# Designing a minibinder for a fish dual specificity phosphatase

The target is a dual specificity protein phosphatase from Clupeocephala, a large group of bony fishes. The sequence used here may be just one domain of the protein.

Target sequence: MTDRKSFSGGVTEMGCEAQKSDPAEEGKCTHATGDSEKTWEIPSLQELEEVLHSAPRSCHHGDEVWPNLYLGDMFMSHDKLGLWQLGITHVLNAAHGKLCCKGSDDFYGTTVKYYGVPANDLPTFDLSPFFYPAAEFIHQALTSGGKVFVHCAVGVSRSAALVLAYLMIHHHLSLLSSVHCVQQKRWIFPNRGFLRQLINLERDLQYKRLNEPK

The starting design is a 94-residue minibinder: MSEIDKRLEVGFEIIKELKKKSKEKGDKAAEILAKLIEKLMRYPDSNSSDSKFLIEVLEELDSLPVGEDLFDVAQVIKMLARDLLKDIEKGKKE

Structure prediction before any mutation:
Amino acid sequence: MTDRKSFSGGVTEMGCEAQKSDPAEEGKCTHATGDSEKTWEIPSLQELEEVLHSAPRSCHHGDEVWPNLYLGDMFMSHDKLGLWQLGITHVLNAAHGKLCCKGSDDFYGTTVKYYGVPANDLPTFDLSPFFYPAAEFIHQALTSGGKVFVHCAVGVSRSAALVLAYLMIHHHLSLLSSVHCVQQKRWIFPNRGFLRQLINLERDLQYKRLNEPK
Amino acid sequence: MSEIDKRLEVGFEIIKELKKKSKEKGDKAAEILAKLIEKLMRYPDSNSSDSKFLIEVLEELDSLPVGEDLFDVAQVIKMLARDLLKDIEKGKKE
């Protein structure tokens, strides 16, 4: 889905205005599909951390944070029977190659598509080159009728950052709205480096919308 | 059947990998982490009121220098210890 041209910095956005498939709507995850000719509100790091700290620390080994999109930890990723029972067709491992997370192209057999991102949960790790490819993997899974499980070791930082990027890129949610949507289902806290990188992604998406040829 | 059986299977795989890393590379942090996971996996079978042990595990993890390759394991141990502490607090209210 993306623009005709990728924005340097890892974001491509265009035309994948999918059907509105918002999750449960009491806390309504609002990215305005109406005319938002206004620029997005870009949070400060402090504002974002305050929102993340305000949520109850509630999470299971895996949680459905968006329709057919699961976010979880290494225990769920090793529960092949559980993943099969849920109908998981795609696995995105944000801790690919790390000791706790054994996933690979053939770990789940031939019926599950696998994408590994070899990320470290460190503020100095640059996760941003993976935002767009990870978002595309999730998008293709969900638009093809599949279910995707996105995980790392604990399921609150690396994998959460990639899920937030997906919501921002393909569902046009602001960073704060994306956090709000996920928080309704699972406690998350991406590290400060990833939060800064997500703020930069929102800035890049805003710049791209303002400079996109029409 | 149970979440416990699934956790035990994964826990044993992690311990196996940590012991392999400890033996092959002489990585003392891997040996310590394997012992901590082993103790945590046995914790449900003990008296459940011993929060001191879980706090000591968290303190030991804070002081243990781990390389990048063991960072995730340390975070998983912290997660398990914190979850068990929450269970103790809920049990006290019942």

The site on the target combines helical residues, including Met74, Phe75, His78 and Arg158, with loops carrying Leu99, Cys100, Ala153 and Val154. Charged residues such as Arg57, Asp79 and Lys102 also belong to it. The binder meets this surface with helices 1 and 4.

Every structure and outcome here is computed, and none is measured. Each round makes substitutions in the working design, the best binder so far, and is compared with it.

## Round 1: L18V and D72Y

With L18V and D72Y, the design is expected to be a far weaker binder. No reliable pose emerges, so only the old contacts offer clues. Binder Leu18 rests against target Leu99, and binder Asp72 forms a salt bridge with target Arg158. Valine has less reach, and tyrosine replaces a compact charge with a bulky neutral ring. Either could be responsible.

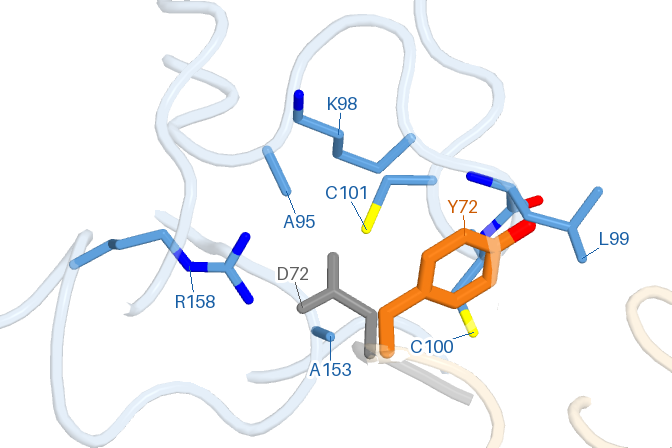
D72Y laid onto the earlier pose near target Ala153 and Arg158, with the old side chain gray, the new one orange and target residues blue. Throughout, dashed lines are the polar contacts of just the one model drawn; only those that persist from model to model count as bonds in the text.

## Round 2: R7S, F71Y and L80F

The R7S, F71Y and L80F variant underperforms in silico. In the working design, binder Arg7 and Leu80 both lean on target Phe75. Serine only grazes that ring, and the new phenylalanine finds no stable contact. Binder Tyr71 meets target Asp121 as before, so poorer coverage of target Phe75 is the likelier cause.

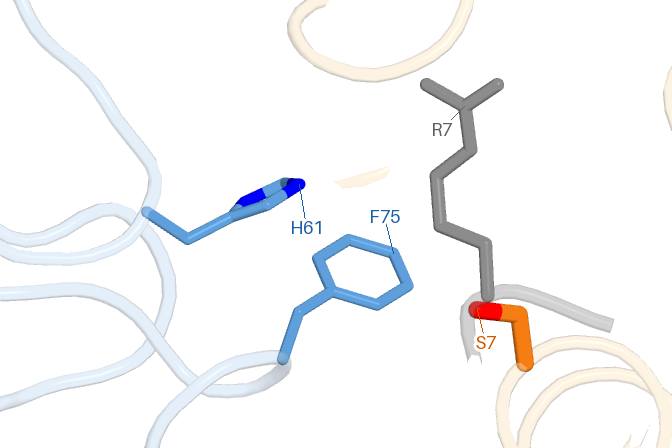
R7S beside target His61 and Phe75.

## Round 3: K6R, E17R and V76F

K6R, E17R and V76F give a design predicted to bind much more weakly, with no trustworthy pose. Binder position 6 keeps a charge suited to target Asp79, but position 17 turns positive where it had paired with target Lys102. Phenylalanine may also be too large for the space binder Val76 fills against target Phe75 and Ala153.

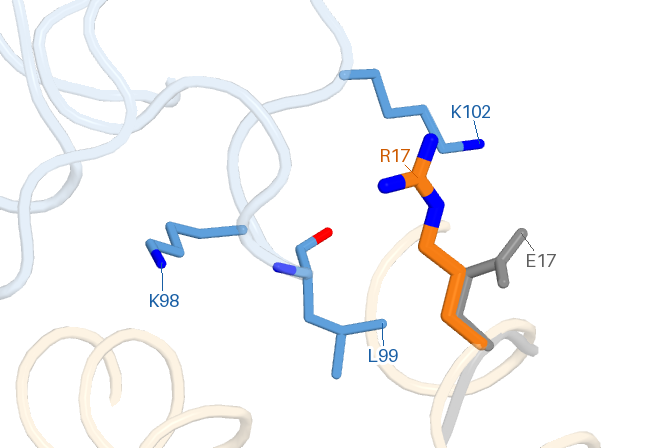
E17R laid onto the earlier pose near target Leu99 and Lys102.

## Round 4: K6H and R82E

Together, K6H and R82E perform about the same as the working design in silico, and neither is kept. Binder Glu82 turns a like-charge encounter with target Arg57 into a salt bridge. Meanwhile, binder His6 gives up lysine's salt bridge to target Asp79 and hydrogen bonds to the backbone of target Phe75. Gains and losses may cancel.

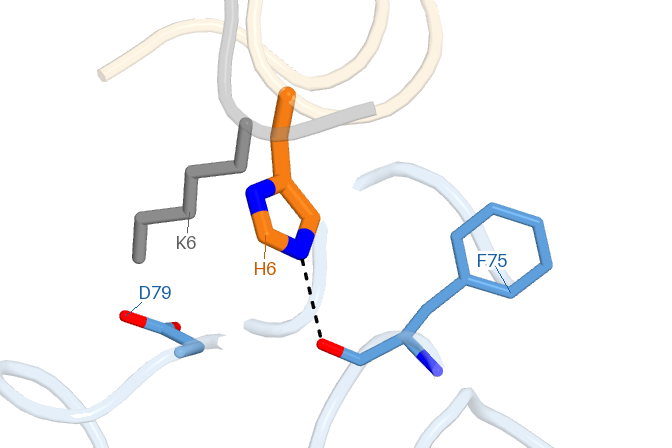
K6H beside target Phe75 and Asp79.

## Round 5: R7E, E17D and E94Q

With R7E, E17D and E94Q, the design is expected to be a stronger binder, and all three carry forward. Binder Glu7 keeps arginine's contact with target Phe75 and adds a hydrogen bond to target His61, a plausible source of the gain. Binder Asp17 preserves the contacts with target Leu99 and Lys102, although binder Glu13 loses its own bridge to that lysine. Binder position 94 has no lasting target contact either way.

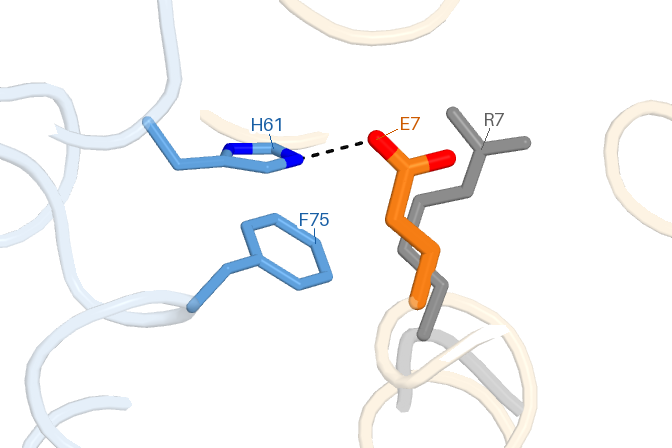
R7E beside target His61 and Phe75.

## Round 6: K86R and D87R

The K86R and D87R variant is predicted to bind more tightly and becomes the working design. The contacts do not explain why. Binder Lys86 had hydrogen bonded to the backbone of target Arg57, whereas Arg86 merely sits near that like charge. Binder position 87 makes no consistent contact before or after. The pose shifts, so the benefit may be indirect.

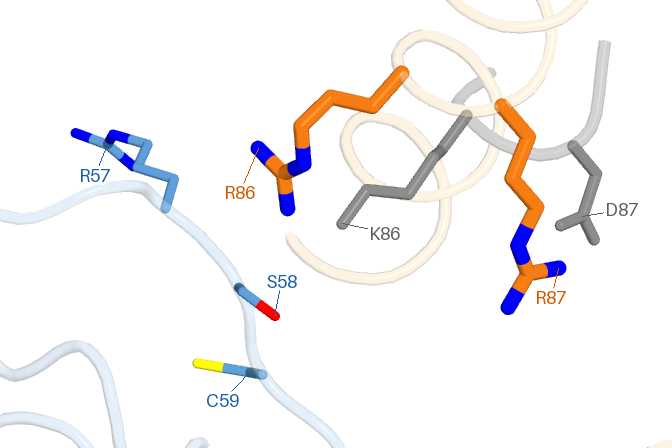
K86R and D87R with target Arg57, Ser58 and Cys59.

## Round 7: K6E, L70M and M79F

K6E, L70M and M79F underperform by a wide margin in silico. Binder Glu6 replaces the salt bridge to target Asp79 with probable repulsion. Binder Met70 settles against target Leu99, and binder Phe79 reaches target Cys59, Val156 and Trp187. However, position 79 leaves target Phe75, and binder Val10 loses target Met74. The new hydrophobic contacts apparently cannot compensate.

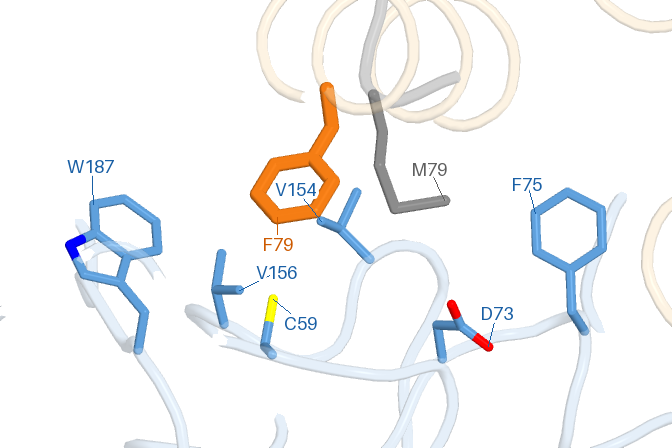
M79F among target Cys59, Phe75, Val154, Val156 and Trp187.

## Round 8: L18E, V73A and V76A

After L18E, V73A and V76A, the design is expected to be a much weaker binder, and its placement is uncertain. In the working design, binder Val73 covers target Leu99 and Cys100, while binder Val76 covers target Phe75 and Ala153. Alanines would probably leave gaps, and binder Glu18 brings a charge to a position that had touched target Leu99.

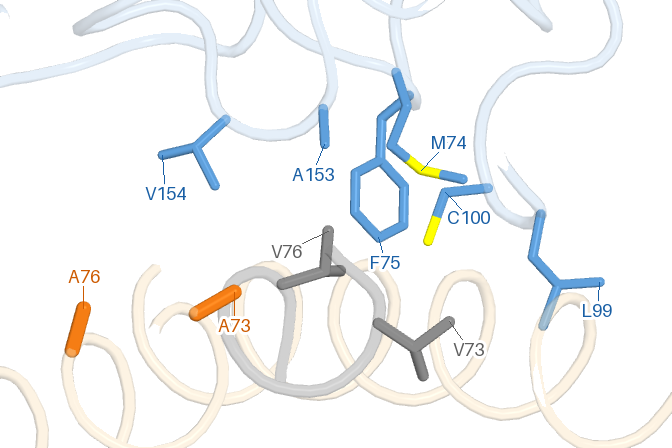
V73A and V76A laid onto the earlier pose near target Phe75, Leu99, Cys100 and Ala153.

## Round 9: V10Y, E68Y and M79V

The combination of V10Y, E68Y and M79V is predicted to bind far more weakly and yields no dependable pose. Binder Val10 nestles among target Met74, Phe75 and His78, where tyrosine may not fit. Another large ring replaces binder Glu68, which by now lies against target Leu122. Valine may also lack binder Met79's reach to target Phe75 and Val154.

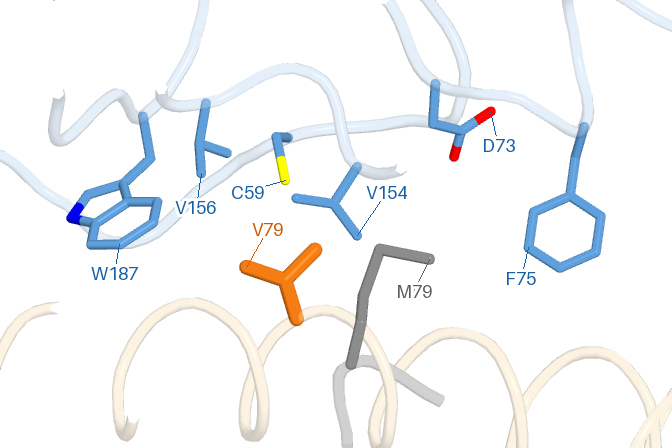
M79V near target Phe75 and Val154.

## Round 10: M1L, D17E and D72K

With M1L, D17E and D72K, the design underperforms heavily in silico and cannot be placed with confidence. Binder Met1 has no regular target contact, and D17E restores a residue that previously paired with target Lys102. That leaves D72K as the main suspect, since it puts a positive charge where the binder had paired with target Arg158.

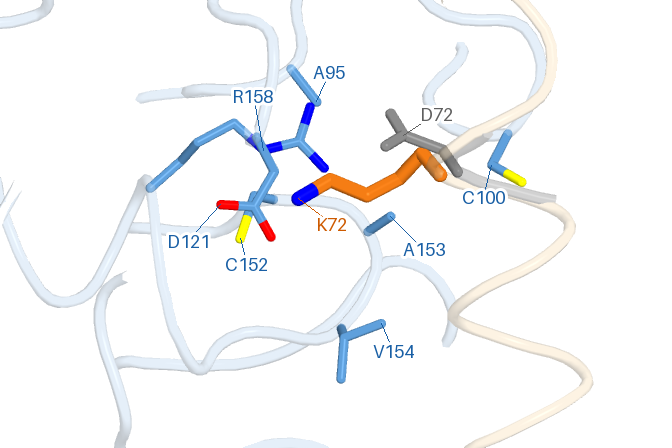
D72K laid onto the earlier pose near target Ala153 and Arg158.

## Round 11: V73L, Q75W and M79Q

V73L, Q75W and M79Q produce what is expected to be a far weaker binder. Binder Trp75 gains a fuller contact with target Val154, but binder Leu73 loses target Leu99, and polar binder Gln79 leaves target Phe75 and Val154 for target Met14. The pose moves, pulling binder Glu7 off target His61 and Phe75 and binder Val10 off target Met74. The changes on helix 4 seem to unseat helix 1 too.

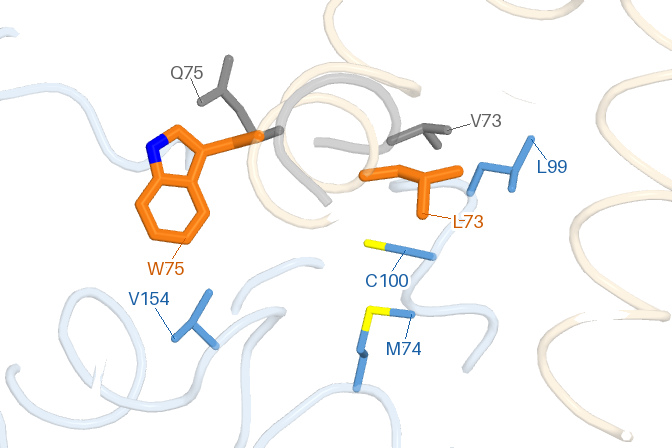
V73L and Q75W near target Leu99, Cys100 and Val154, with the old binder laid onto the new pose.

## Round 12: K6H, V10I and E68D

A design carrying K6H, V10I and E68D is predicted to bind more weakly. Binder His6 touches target Asp79 without a salt bridge, and the shorter binder Asp68 only brushes target Leu122. Binder Ile10 keeps valine's partners, so the other two substitutions offer the more visible explanations.

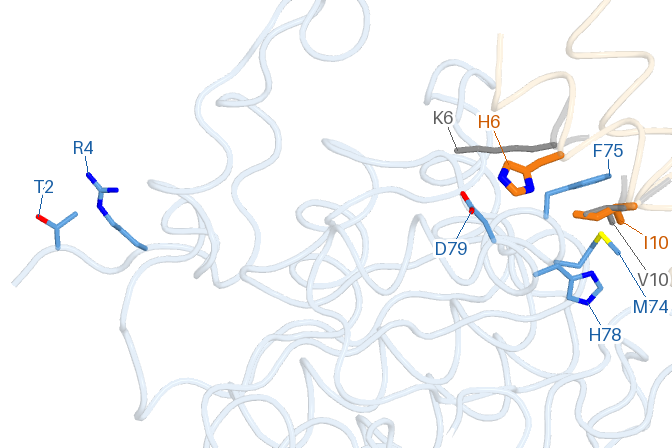
V10I and K6H beside target Met74, Phe75, His78 and Asp79.

## Round 13: K6H and Q75L

Paired with Q75L, K6H underperforms in silico. Binder His6 hydrogen bonds to the backbone of target Phe75 and contacts target His78, but again forfeits the salt bridge to target Asp79. Binder position 75, once skimming target Val154, now sets a nonpolar leucine against charged target Asp121. Either change may cost more than the added contacts return.

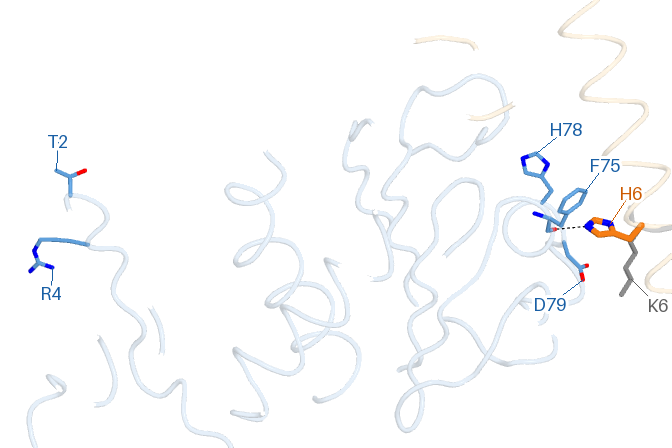
K6H beside target Phe75, His78 and Asp79.

## Round 14: V10I, E13D and D17S

With V10I, E13D and D17S, the design is expected to be a much weaker binder. Binder Asp13 takes over the salt bridge to target Lys102, but binder Ser17 hardly reaches target Leu99. The pose shifts, with binder Ile10 losing target His78 and binder Val76 trading target Ala153 for Met74. Relocating the charge pair apparently does not make up for the altered packing.

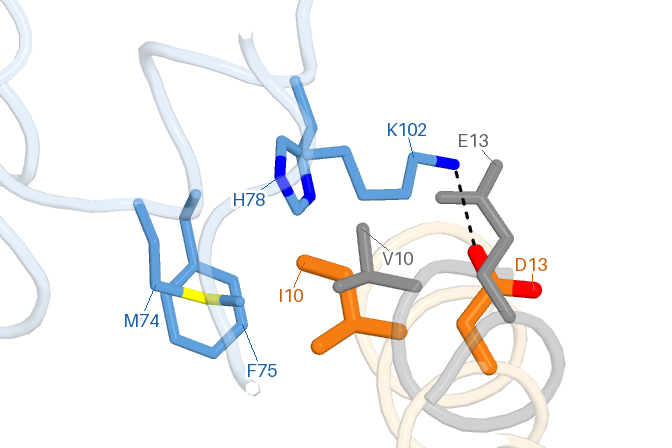
V10I and E13D near target Met74, Phe75, His78 and Lys102.

## Round 15: E7N, I14M and V73K

The E7N, I14M and V73K variant is predicted to bind far more weakly, with no convincing pose. Asparagine may be too short to span target His61 and Phe75 as binder Glu7 does, and methionine changes the shape that binder Ile14 presents to target Met74. Binder Lys73 would put a charge against target Leu99 and Cys100, which is probably costly.

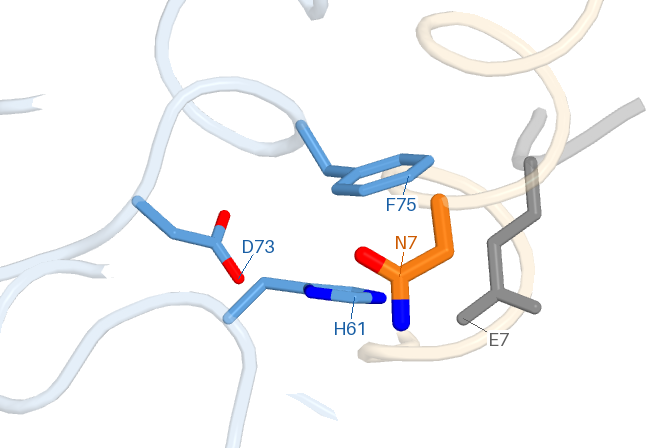
E7N laid onto the earlier pose near target His61 and Phe75.

## Round 16: G11I, E68V and F71Q

With G11I, E68V and F71Q, the variant outperforms the working design in silico, and all three are kept. Binder Gly11 had no side chain to offer, while isoleucine reaches target Phe75. Binder position 68 moves from target Leu122 to Asn120, and position 71 from target Asp121 to Leu122. Binder Glu7 loses its packing against target His61 but keeps the hydrogen bond. Extra burial of target Phe75 is an attractive explanation, though no variant isolates it.

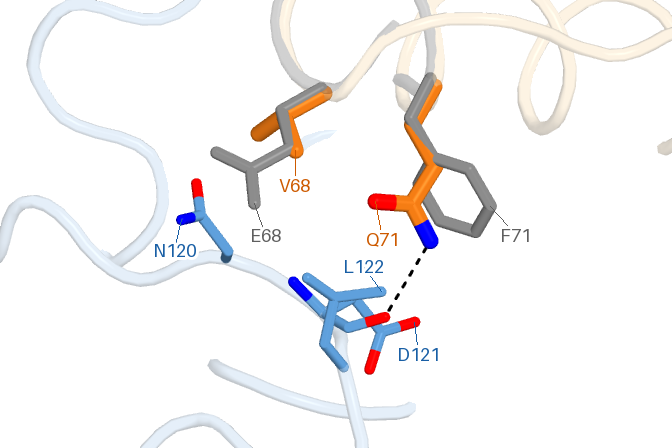
E68V and F71Q beside target Asn120, Asp121 and Leu122.

## The final design

The best design overall comes from round 16 and carries R7E, G11I, E17D, E68V, F71Q, K86R, D87R and E94Q. It has a confidently modelled interface and is predicted to bind far more tightly than the start.

Final sequence: MSEIDKELEVIFEIIKDLKKKSKEKGDKAAEILAKLIEKLMRYPDSNSSDSKFLIEVLEELDSLPVGVDLQDVAQVIKMLARDLLRRIEKGKKQ

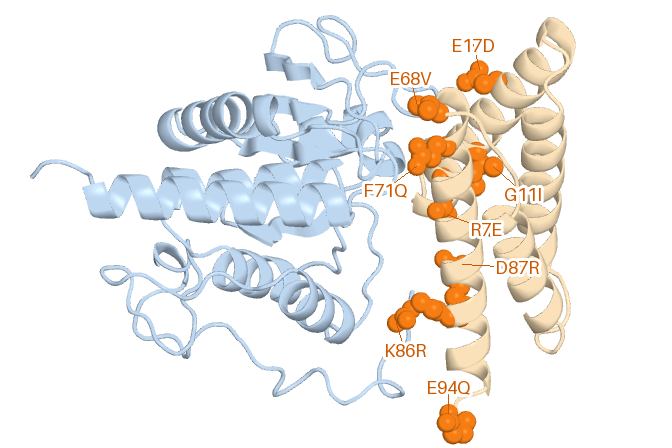
The final complex, with the target pale blue, the binder pale orange and side chains that differ from the start as orange spheres.

## What this target wants

The predictions favor hydrophobic coverage of target Phe75, supplied by binder Val10, Ile11, Val76, Met79 and Leu80. Binder Ile14 covers target Met74, and binder Val73 covers target Leu99 and Cys100. Fit appears to matter: every variant that changes binder position 10, 73, 76 or 79 underperforms in silico, although always alongside other substitutions.

Around that core, the models favor binder Lys6 opposite target Asp79, Asp17 opposite target Lys102, Asp72 opposite target Arg158, and Glu7 hydrogen bonded to target His61. Binder Val68 and Gln71 are accommodated along the target's Asn120 to Leu122 loop.

The predictions argue against reversing those salt-bridge charges, crowding or hollowing out the valine positions in the core, and placing polar side chains on its hydrophobic patches. Above all, they favor keeping both helices seated around target Phe75.